# Designing a minibinder for a Pseudoroseomonas response regulator

The target is a response regulator from Pseudoroseomonas.

Target sequence: MDDTAGPGPPHPCPRTPPAMPTAGSHVVIVDDDPDVCDALRFLLEADGRAARGYASAPEFLRAAPGEDIACLVLDYRLPDRNGLDLARQARALGIAAPILLIAGSPDPGLQQRAERLGIRHVLAKPLADDTLLQAIRDSLGPQDSGQPPTVS

Starting binder: RRRRENFSEEVRRIFREILRELREEFREESRDGGSDEFRREIARMIINLFRLFSRIAEEEERREERERQ

In silico complex, binder last:
């Protein structure tokens, strides 16, 4: 009688791991084109964000347990696996960070499969202007504190 | 598929050189307390450069396909 009650979302838990990345959190990019990695790292740096790039899935997977990942940006076509397989492997390693997928010619089935893994952003190459930065910002939440002071 | 790689390699080299120069300017202005306006301008330049590079690469592939016909 107890199992069908399932997924009522309760009040938010008061314990929150750092909801706002401060120092040490990186946007991680995995793309086998080193020029793309370098351009995206610089773009994020200019936007005030720390970023790190890996040119191969094996290098990323080896480093991943020691990385403090704020957001993971994966190319769909990698030489040895597709980006969905890499996302699954990152989840198996315990990475809970938001994942964005970049694909050159995504088919309709790709979007559905990405959504089943909780990937809400599948972006087309060449990357549109603000689309990547906006997707990263949406995944990380706002960094500026325009809130007025409360109480007293 | 044959030998038009020299154009693509030259375009990629120019892309890298422009990025390097922008990064040097970014570092110099950041040392002088660069403004948010400057940072947005640099980001806009990087995005535009990225789009131009991608469009040129696609146009070269289309040109090669037409020469095959």
């Amino acid at each position: 009688m107890d199992d069908t009650a399932g997924p009522g979302p309760p009040h938010p838990c008061p314990r929150t791991p750092p909801a706002m990345p401060t120092a040490g959190s990186h946007v991680v990019i995995v793309d086998d084109d080193p020029d793309v990695c370098d351009a995206l790292r610089f773009l994020l740096e200019a936007d005030g964000r720390a970023a790190r790039g890996y040119a191969s899935a094996p290098e990323f997977l080896r480093a991943a347990p020691g990385e403090d990942i704020a957001c993971l940006v994966l190319d769909y076509r990698l030489p040895d696996r597709n980006g969905l397989d890499l996302a699954r492997q990152a989840r198996a390693l315990g990475i809970a960070a938001p994942i964005l997928l970049i694909a050159g010619s995504p088919d309709p089935g790709l979007q559905q499969r990405a959504e089943r893994l909780g990937i809400r952003h599948v972006l087309a190459k060449p990357l549109a202007d603000d689309t990547l930065l906006q997707a990263i910002r949406d995944s990380l939440g706002p960094q500026d504190s325009g809130q007025p002071p409360t109480v007293s | 598929r044959r030998r038009r790689e020299n154009f693509s390699e030259e375009v990629r080299r120019i892309f890298r050189e422009i990025l390097r120069e922008l990064r040097e300017e970014f570092r110099e202005e950041s040392r002088d307390g660069g403004s948010d306006e400057f940072r947005r301008e640099i980001a806009r330049m990087i995005i535009n450069l990225f789009r131009l590079f991608s469009r040129i690469a696609e146009e070269e592939e289309r040109r090669e396909e037409r020469e095959r016909q």

All structures and binding effects described here are computed, with none measured.

## The central helical surface

Q: Round 1 gives the binder isoleucine in place of Leu22, which rests on target Phe42, and lysine in place of Ala43, which grazes target Leu43 and Ala46. Would the predicted complex be more or less stable?

A: More stable, and this becomes the current lead. Ile22 keeps the Phe42 contact. Lys43 lies along target Leu43 and Ala46 and forms a salt bridge with Asp47, which may outweigh the repulsion from nearby target Arg137.

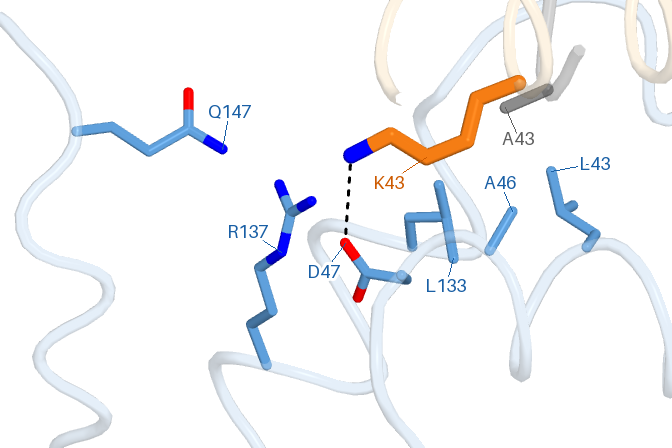
Lysine in place of Ala43 near target Leu43, Ala46 and Asp47, with the old side chain gray, the new one orange and target residues blue. Dashes in these pictures mark polar contacts in a single prediction; the discussion ignores those that don't recur across predictions.

Q: Round 2 puts alanine in place of Arg23, phenylalanine in place of Ile42 and proline in place of Ile47. Arg23 pairs with target Asp38 and, like Ile42, touches target Phe42; Ile47 meets target Leu43 and the Ala128–Asp130 loop. Assess whether this damages predicted binding.

A: It does, severely, and no reliable pose emerges. Proline may disrupt the binder's second helix, while alanine cannot form the salt bridge.

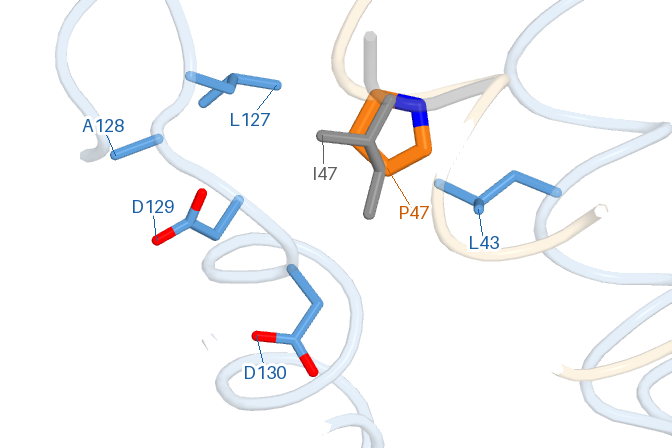
Proline in place of Ile47, with target Leu43 and Leu127 through Asp130.

Q: Round 3 has lysine in place of Arg23, leucine in place of Phe50 and methionine in place of Ser54. Besides the Arg23 contacts above, Phe50 covers target Val36, Ala39 and Leu40, and Ser54 touches target Pro126. Is this variant predicted to hold on as well as before?

A: Yes, and even better, so it takes the lead. Lys23 and Leu50 preserve the old contacts, while Met54 reaches target Val36 and Lys125 through Leu127. That wider nonpolar coverage may help, though no swap is tested alone.

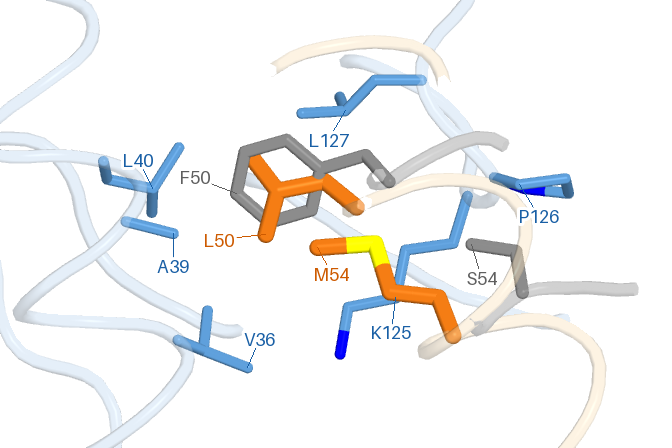
Leucine in place of Phe50 and methionine in place of Ser54, with target Val36, Leu40 and Pro126.

Q: Round 4 tries leucine in place of Arg12, methionine in place of Leu19 and tryptophan in place of Arg39. On the target, Arg12 pairs with Asp33 and Asp35, Leu19 touches Asp38 and Ala39, and Arg39 skims Ala46. By your best estimate, is binding strengthened, weakened or preserved?

A: Greatly weakened, by this estimate, with no dependable placement. Leucine cannot balance the aspartates' charge, which is one plausible cause.

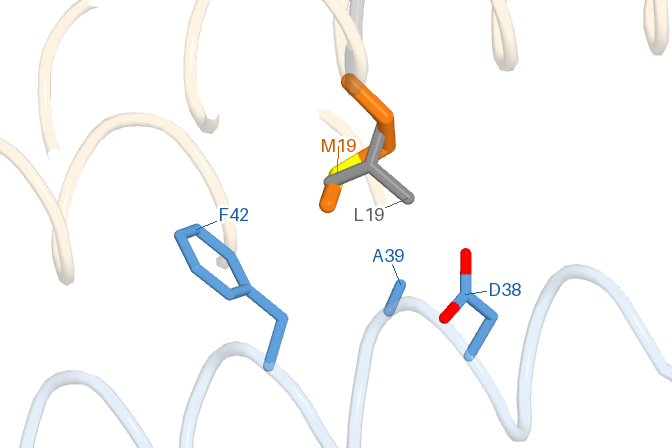
Methionine in place of Leu19, laid onto the earlier pose, with target Asp38, Ala39 and Phe42.

Q: Round 5 brings tryptophan in place of Arg1, lysine in place of Arg3 and isoleucine in place of Phe26. Only Phe26 has steady target contacts, with Phe42 and Ala46. Tell me if this compromises predicted binding.

A: Yes, badly. Trp1 and Lys3 make no lasting contact, and Ile26 keeps target Phe42 but loses Ala46. An aromatic ring probably spans this patch better than a short, branched chain.

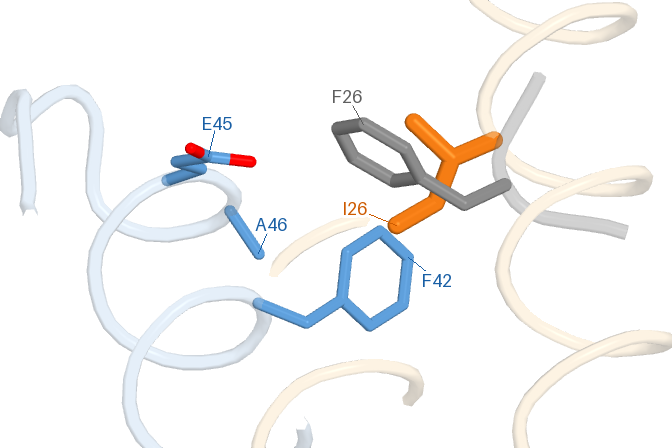
Isoleucine in place of Phe26, with target Phe42, Glu45 and Ala46.

Q: Round 6 puts leucine in place of Phe26, alanine in place of Lys43, glutamate in place of Ile46 and aspartate in place of Glu61. Phe26 and Ile46 flank target Phe42, while Lys43 and Glu61 pair with target Asp47 and Arg77 respectively. Would the modelled complex be more or less stable?

A: Far less stable, with no trustworthy pose. Likely costs include losing the Asp47 salt bridge and pushing a charge against nonpolar target Phe42 and Leu43.

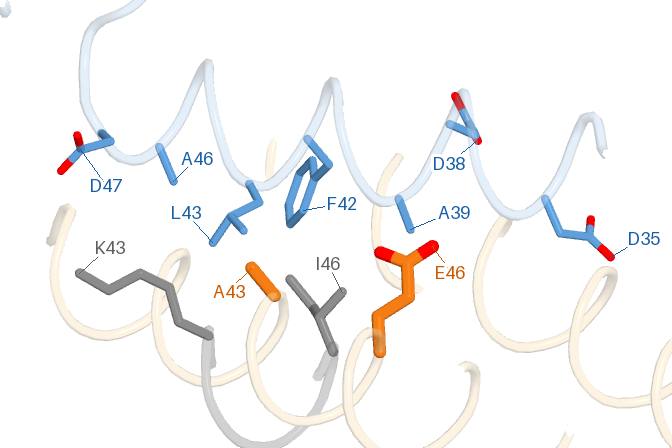
Alanine in place of Lys43 and glutamate in place of Ile46, with target Phe42, Leu43 and Asp47.

## The Pro126 loop and the surface near Val36

Q: Round 7 has methionine in place of Arg3, which lacks a target partner, and glutamine in place of Arg51, which lies on target Pro126 and Leu127. Assess whether this damages predicted binding.

A: It doesn't; predicted binding is stable, and the current lead stays. Met3 has no partner either. Gln51 touches target Leu127 and hydrogen-bonds to its backbone, suggesting that position 51 needs no charge.

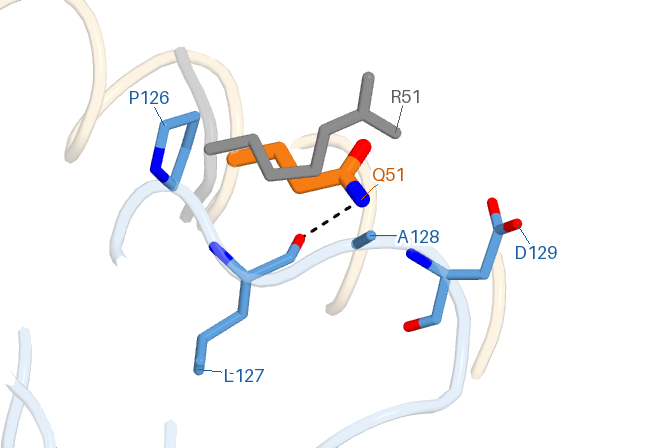
Glutamine in place of Arg51, with target Pro126 through Asp129.

Q: Round 8 tries histidine in place of Arg3, lysine in place of Arg12, asparagine in place of Arg16 and leucine in place of Met54. Arg3 is free, Arg12 pairs with target Asp33 and Asp35, Arg16 pairs with Asp35, and Met54 spans target Val36 and the Pro126 loop. Is the variant expected to hold on as well?

A: No, much less well. Lys12 loses its salt bridges, Asn16 offers Asp35 only a hydrogen bond, and Leu54 retains just target Val36 and Leu127. Arginine's reach and broad charged tip may matter beside these aspartates.

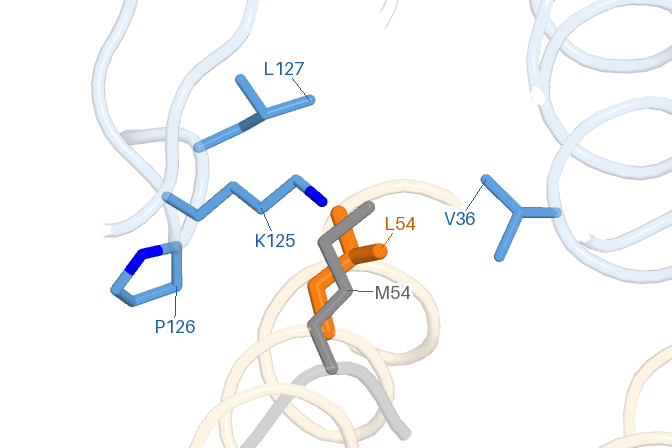
Leucine in place of Met54, with target Val36 and Lys125 through Leu127.

Q: Round 9 brings phenylalanine in place of Arg2, asparagine in place of Leu19, tyrosine in place of Lys23 and glutamate in place of Leu50. Arg2 is free, Leu19 and Lys23 meet target Asp38, and Leu50 covers target Val36, Ala39 and Leu40. Would you estimate stronger, weaker or preserved binding?

A: Much weaker, by this estimate; the binder cannot be placed with confidence. Polar groups at 19 and 50 probably suit the nonpolar surface poorly, and tyrosine cannot supply the salt bridge.

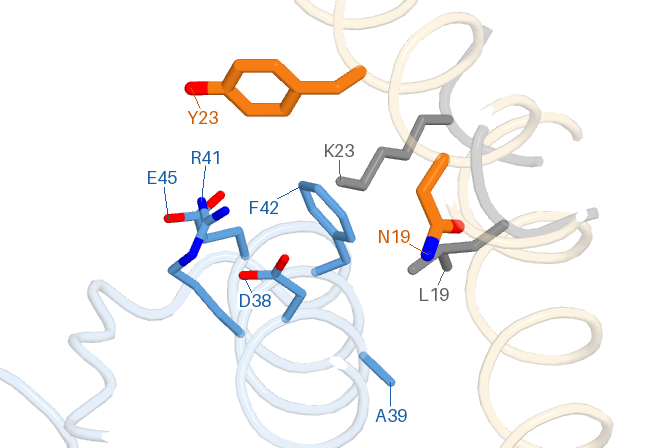
Tyrosine in place of Lys23 and asparagine in place of Leu19, with target Asp38, Ala39 and Phe42.

Q: Round 10 puts phenylalanine in place of Arg16, a partner of target Asp35, and methionine in place of Leu50, which sits by target Val36 and Leu40. Tell me if this compromises modelled binding.

A: Yes, heavily, and no reliable pose results. Removing the charge beside Asp35 is a reasonable suspect, but methionine's share of the loss is unknown.

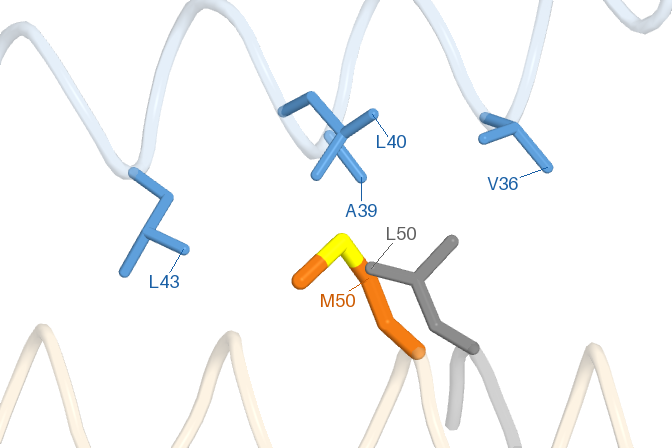
Methionine in place of Leu50, with target Val36, Ala39, Leu40 and Leu43.

Q: Round 11 has leucine in place of Met54, which spans target Val36 and the Pro126 loop, and glutamine in place of Glu58, which brushes target Gly104 and Lys125. Would the computed complex be more or less stable?

A: About equally stable, so the current lead remains. Leu54 touches target Lys125 and Pro126, and Gln58 hydrogen-bonds to the Lys125 backbone. Unless glutamine is compensating, this points to the other swaps as the trouble in round 8.

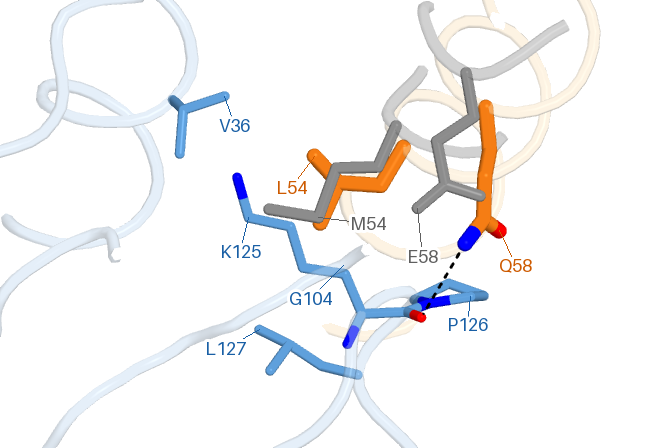
Leucine in place of Met54 and glutamine in place of Glu58, with target Val36, Lys125 and Pro126.

Q: Round 12 tries aspartate in place of Arg12, glutamine in place of Lys23, leucine in place of Ile47 and valine in place of Leu50. The first two pair with target aspartates, Ile47 touches target Leu43, Asp129 and Asp130, and Leu50 covers target Val36, Ala39 and Leu40. Assess whether this damages predicted binding.

A: It does; predicted binding suffers greatly. Asp12 faces the like charge of target Asp35, and Gln23 loses the Asp38 bridge. Leu47 gives up target Asp130, and Val50 reaches only Leu40. Repulsion and thinner packing probably both contribute.

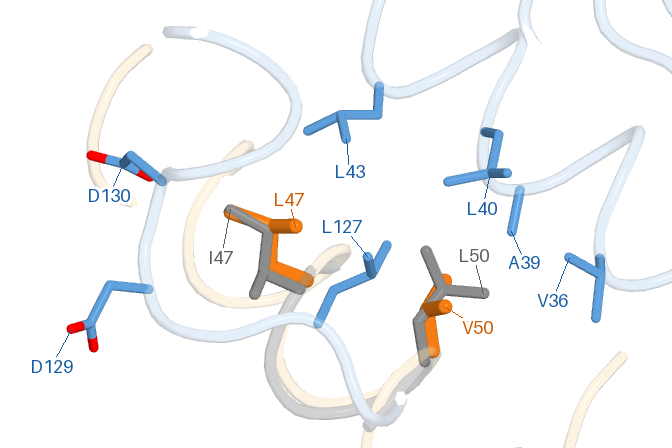
Leucine in place of Ile47 and valine in place of Leu50, with target Val36, Leu40, Leu43 and Asp129.

## Around Phe42 and the interface edges

Q: Round 13 brings methionine in place of Arg2, methionine in place of Phe15 and lysine in place of Phe26. Arg2 is free, Phe15 rests on target Asp35 and Ala39, and Phe26 on target Phe42 and Ala46. Is the variant predicted to hold on as well?

A: No, far less well. The binder shifts: Met15 meets target Phe42, Lys26 finds no steady partner, and the bridges from Arg12 to target Asp33 and Arg16 to target Asp35 break. Losing the ring at 26 may remove an anchor.

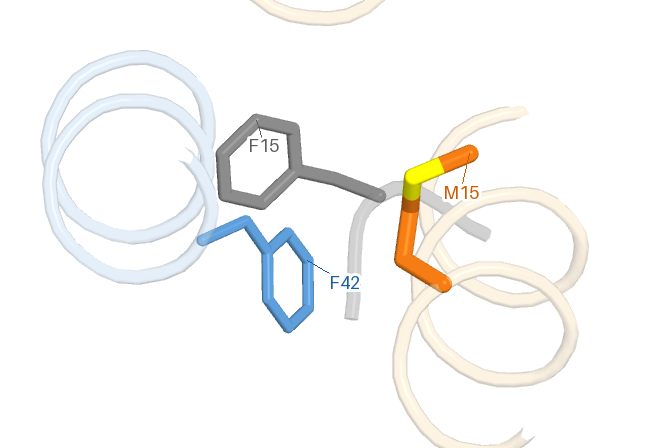
Methionine in place of Phe15 beside target Phe42, with the old binder laid onto the new pose.

Q: Round 14 puts threonine in place of Ile46, alanine in place of Arg51 and isoleucine in place of Arg55. Ile46 touches target Phe42 and Leu43, Arg51 lies on target Pro126 and Leu127, and Arg55 grazes Pro126. What is your best estimate of the effect on binding?

A: It strengthens, by this estimate, and the variant becomes the current lead. Thr46 keeps the old contacts, Ala51 and Ile55 sit against target Pro126, and binder Ile22 and Ile42 settle onto target Phe42. Replacing long, charged side chains may let the helix fit more closely.

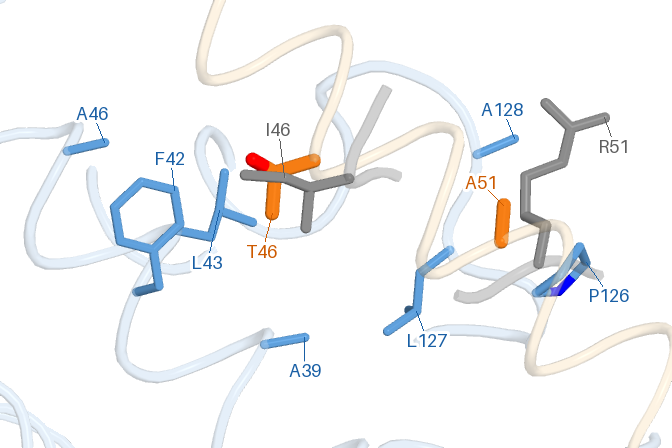
Threonine in place of Ile46 and alanine in place of Arg51, with target Phe42, Leu43 and Pro126.

Q: Round 15 has glutamate in place of Arg16, methionine in place of Leu19, threonine in place of Ile42 and asparagine in place of Leu50. In order, the old residues meet target Asp35, Asp38 and Ala39, Phe42, and Val36 and Leu40. Tell me if this compromises predicted binding.

A: Yes, severely, leaving no credible pose. Glu16 would be expected to repel target Asp35, and Asn50 puts a polar group on a greasy patch.

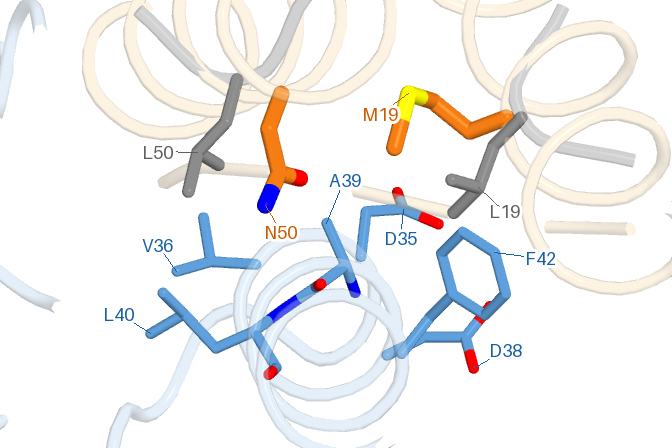
Asparagine in place of Leu50 and methionine in place of Leu19, laid onto the earlier pose, with target Val36, Ala39 and Leu40.

Q: Round 16 tries proline in place of Arg3, histidine in place of Phe15, tyrosine in place of Arg27 and alanine in place of Arg68. Only Phe15 has a steady target contact, with Asp35. Would the predicted complex be more or less stable?

A: More stable, making this the current lead. Pro3, His15 and Ala68 make no lasting contact, but Tyr27 lies against target Glu45 and hydrogen-bonds to it. This extension of the interface may explain the gain, though it is not isolated.

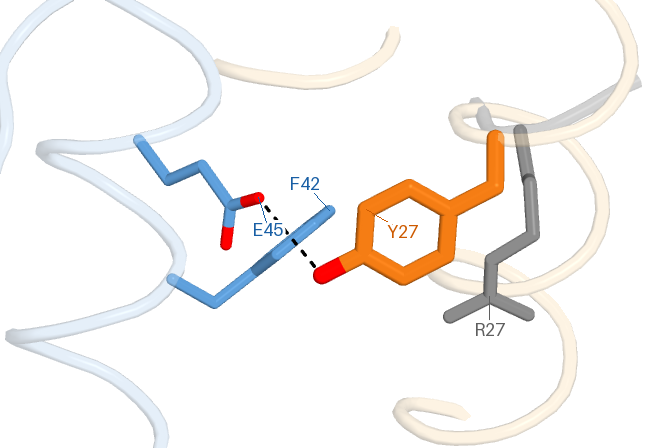
Tyrosine in place of Arg27, with target Phe42 and Glu45.

Q: Round 17 brings leucine in place of Asn6, glutamate in place of Ser8 and tyrosine in place of Phe26. Only Phe26 touches the target, at Phe42, Glu45 and Ala46. Assess whether this damages predicted binding.

A: It doesn't; predicted binding is about the same, and the current lead stays. Leu6 and Glu8 remain free. Tyr26 still covers target Phe42 and Ala46 and hydrogen-bonds to the Glu45 backbone, so either ring seems to serve.

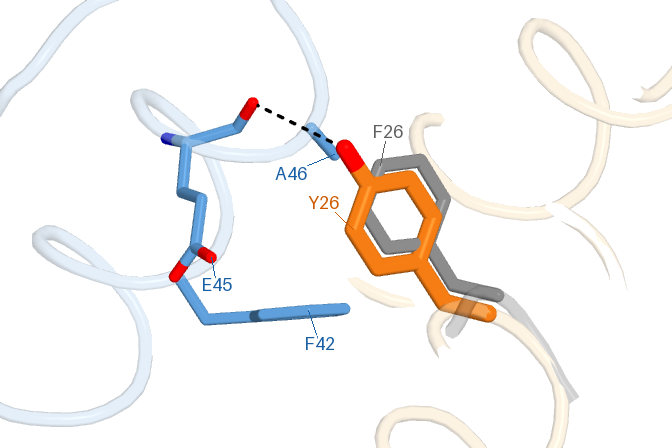
Tyrosine in place of Phe26, with target Phe42, Glu45 and Ala46.

## The interface as a whole

The best design comes from round 16 and also carries the swaps of rounds 1, 3 and 14. It is predicted to bind far better than the starting binder, with a confidently modelled interface.

Final binder: RRPRENFSEEVRRIHREILREIKEEFYEESRDGGSDEFRREIKRMTINLLALFMIIAEEEERREEREAQ

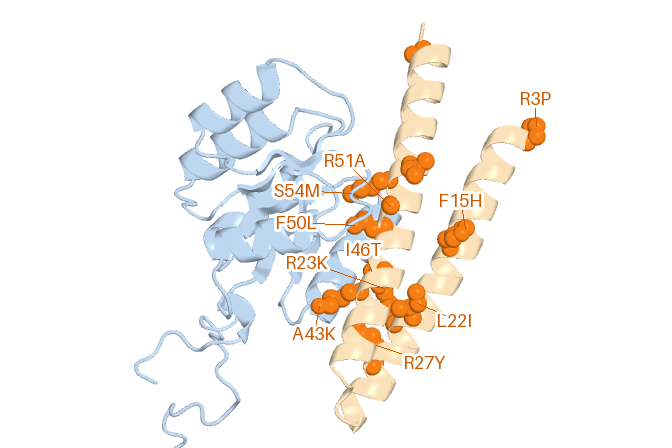
The final complex, with the target pale blue, the binder pale orange and side chains that differ from the start as orange spheres.

Because swaps come in groups, individual preferences are inferences. The predictions favor mostly nonpolar packing around target Phe42 and Leu43, from binder Leu19, Ile22, Ile42, Ile47 and an aromatic ring at 26, with threonine accepted at 46. Binder Leu50 suits target Val36, Ala39 and Leu40. Along the target's Pro126 loop, they favor alanine at 51, methionine or perhaps leucine at 54, and isoleucine at 55.

At the acidic rim, they favor binder Arg12 and Arg16 for target Asp33 and Asp35, Lys23 for Asp38, Lys43 for Asp47 and Tyr27 for Glu45. Binder Glu58 and Glu61 complement target Lys125 and Arg77.

They argue against removing or reversing the positive charges at binder positions 12, 16 and 23, losing the ring at 26, placing glutamate at 46 or proline at 47, and using polar side chains at 19 or 50.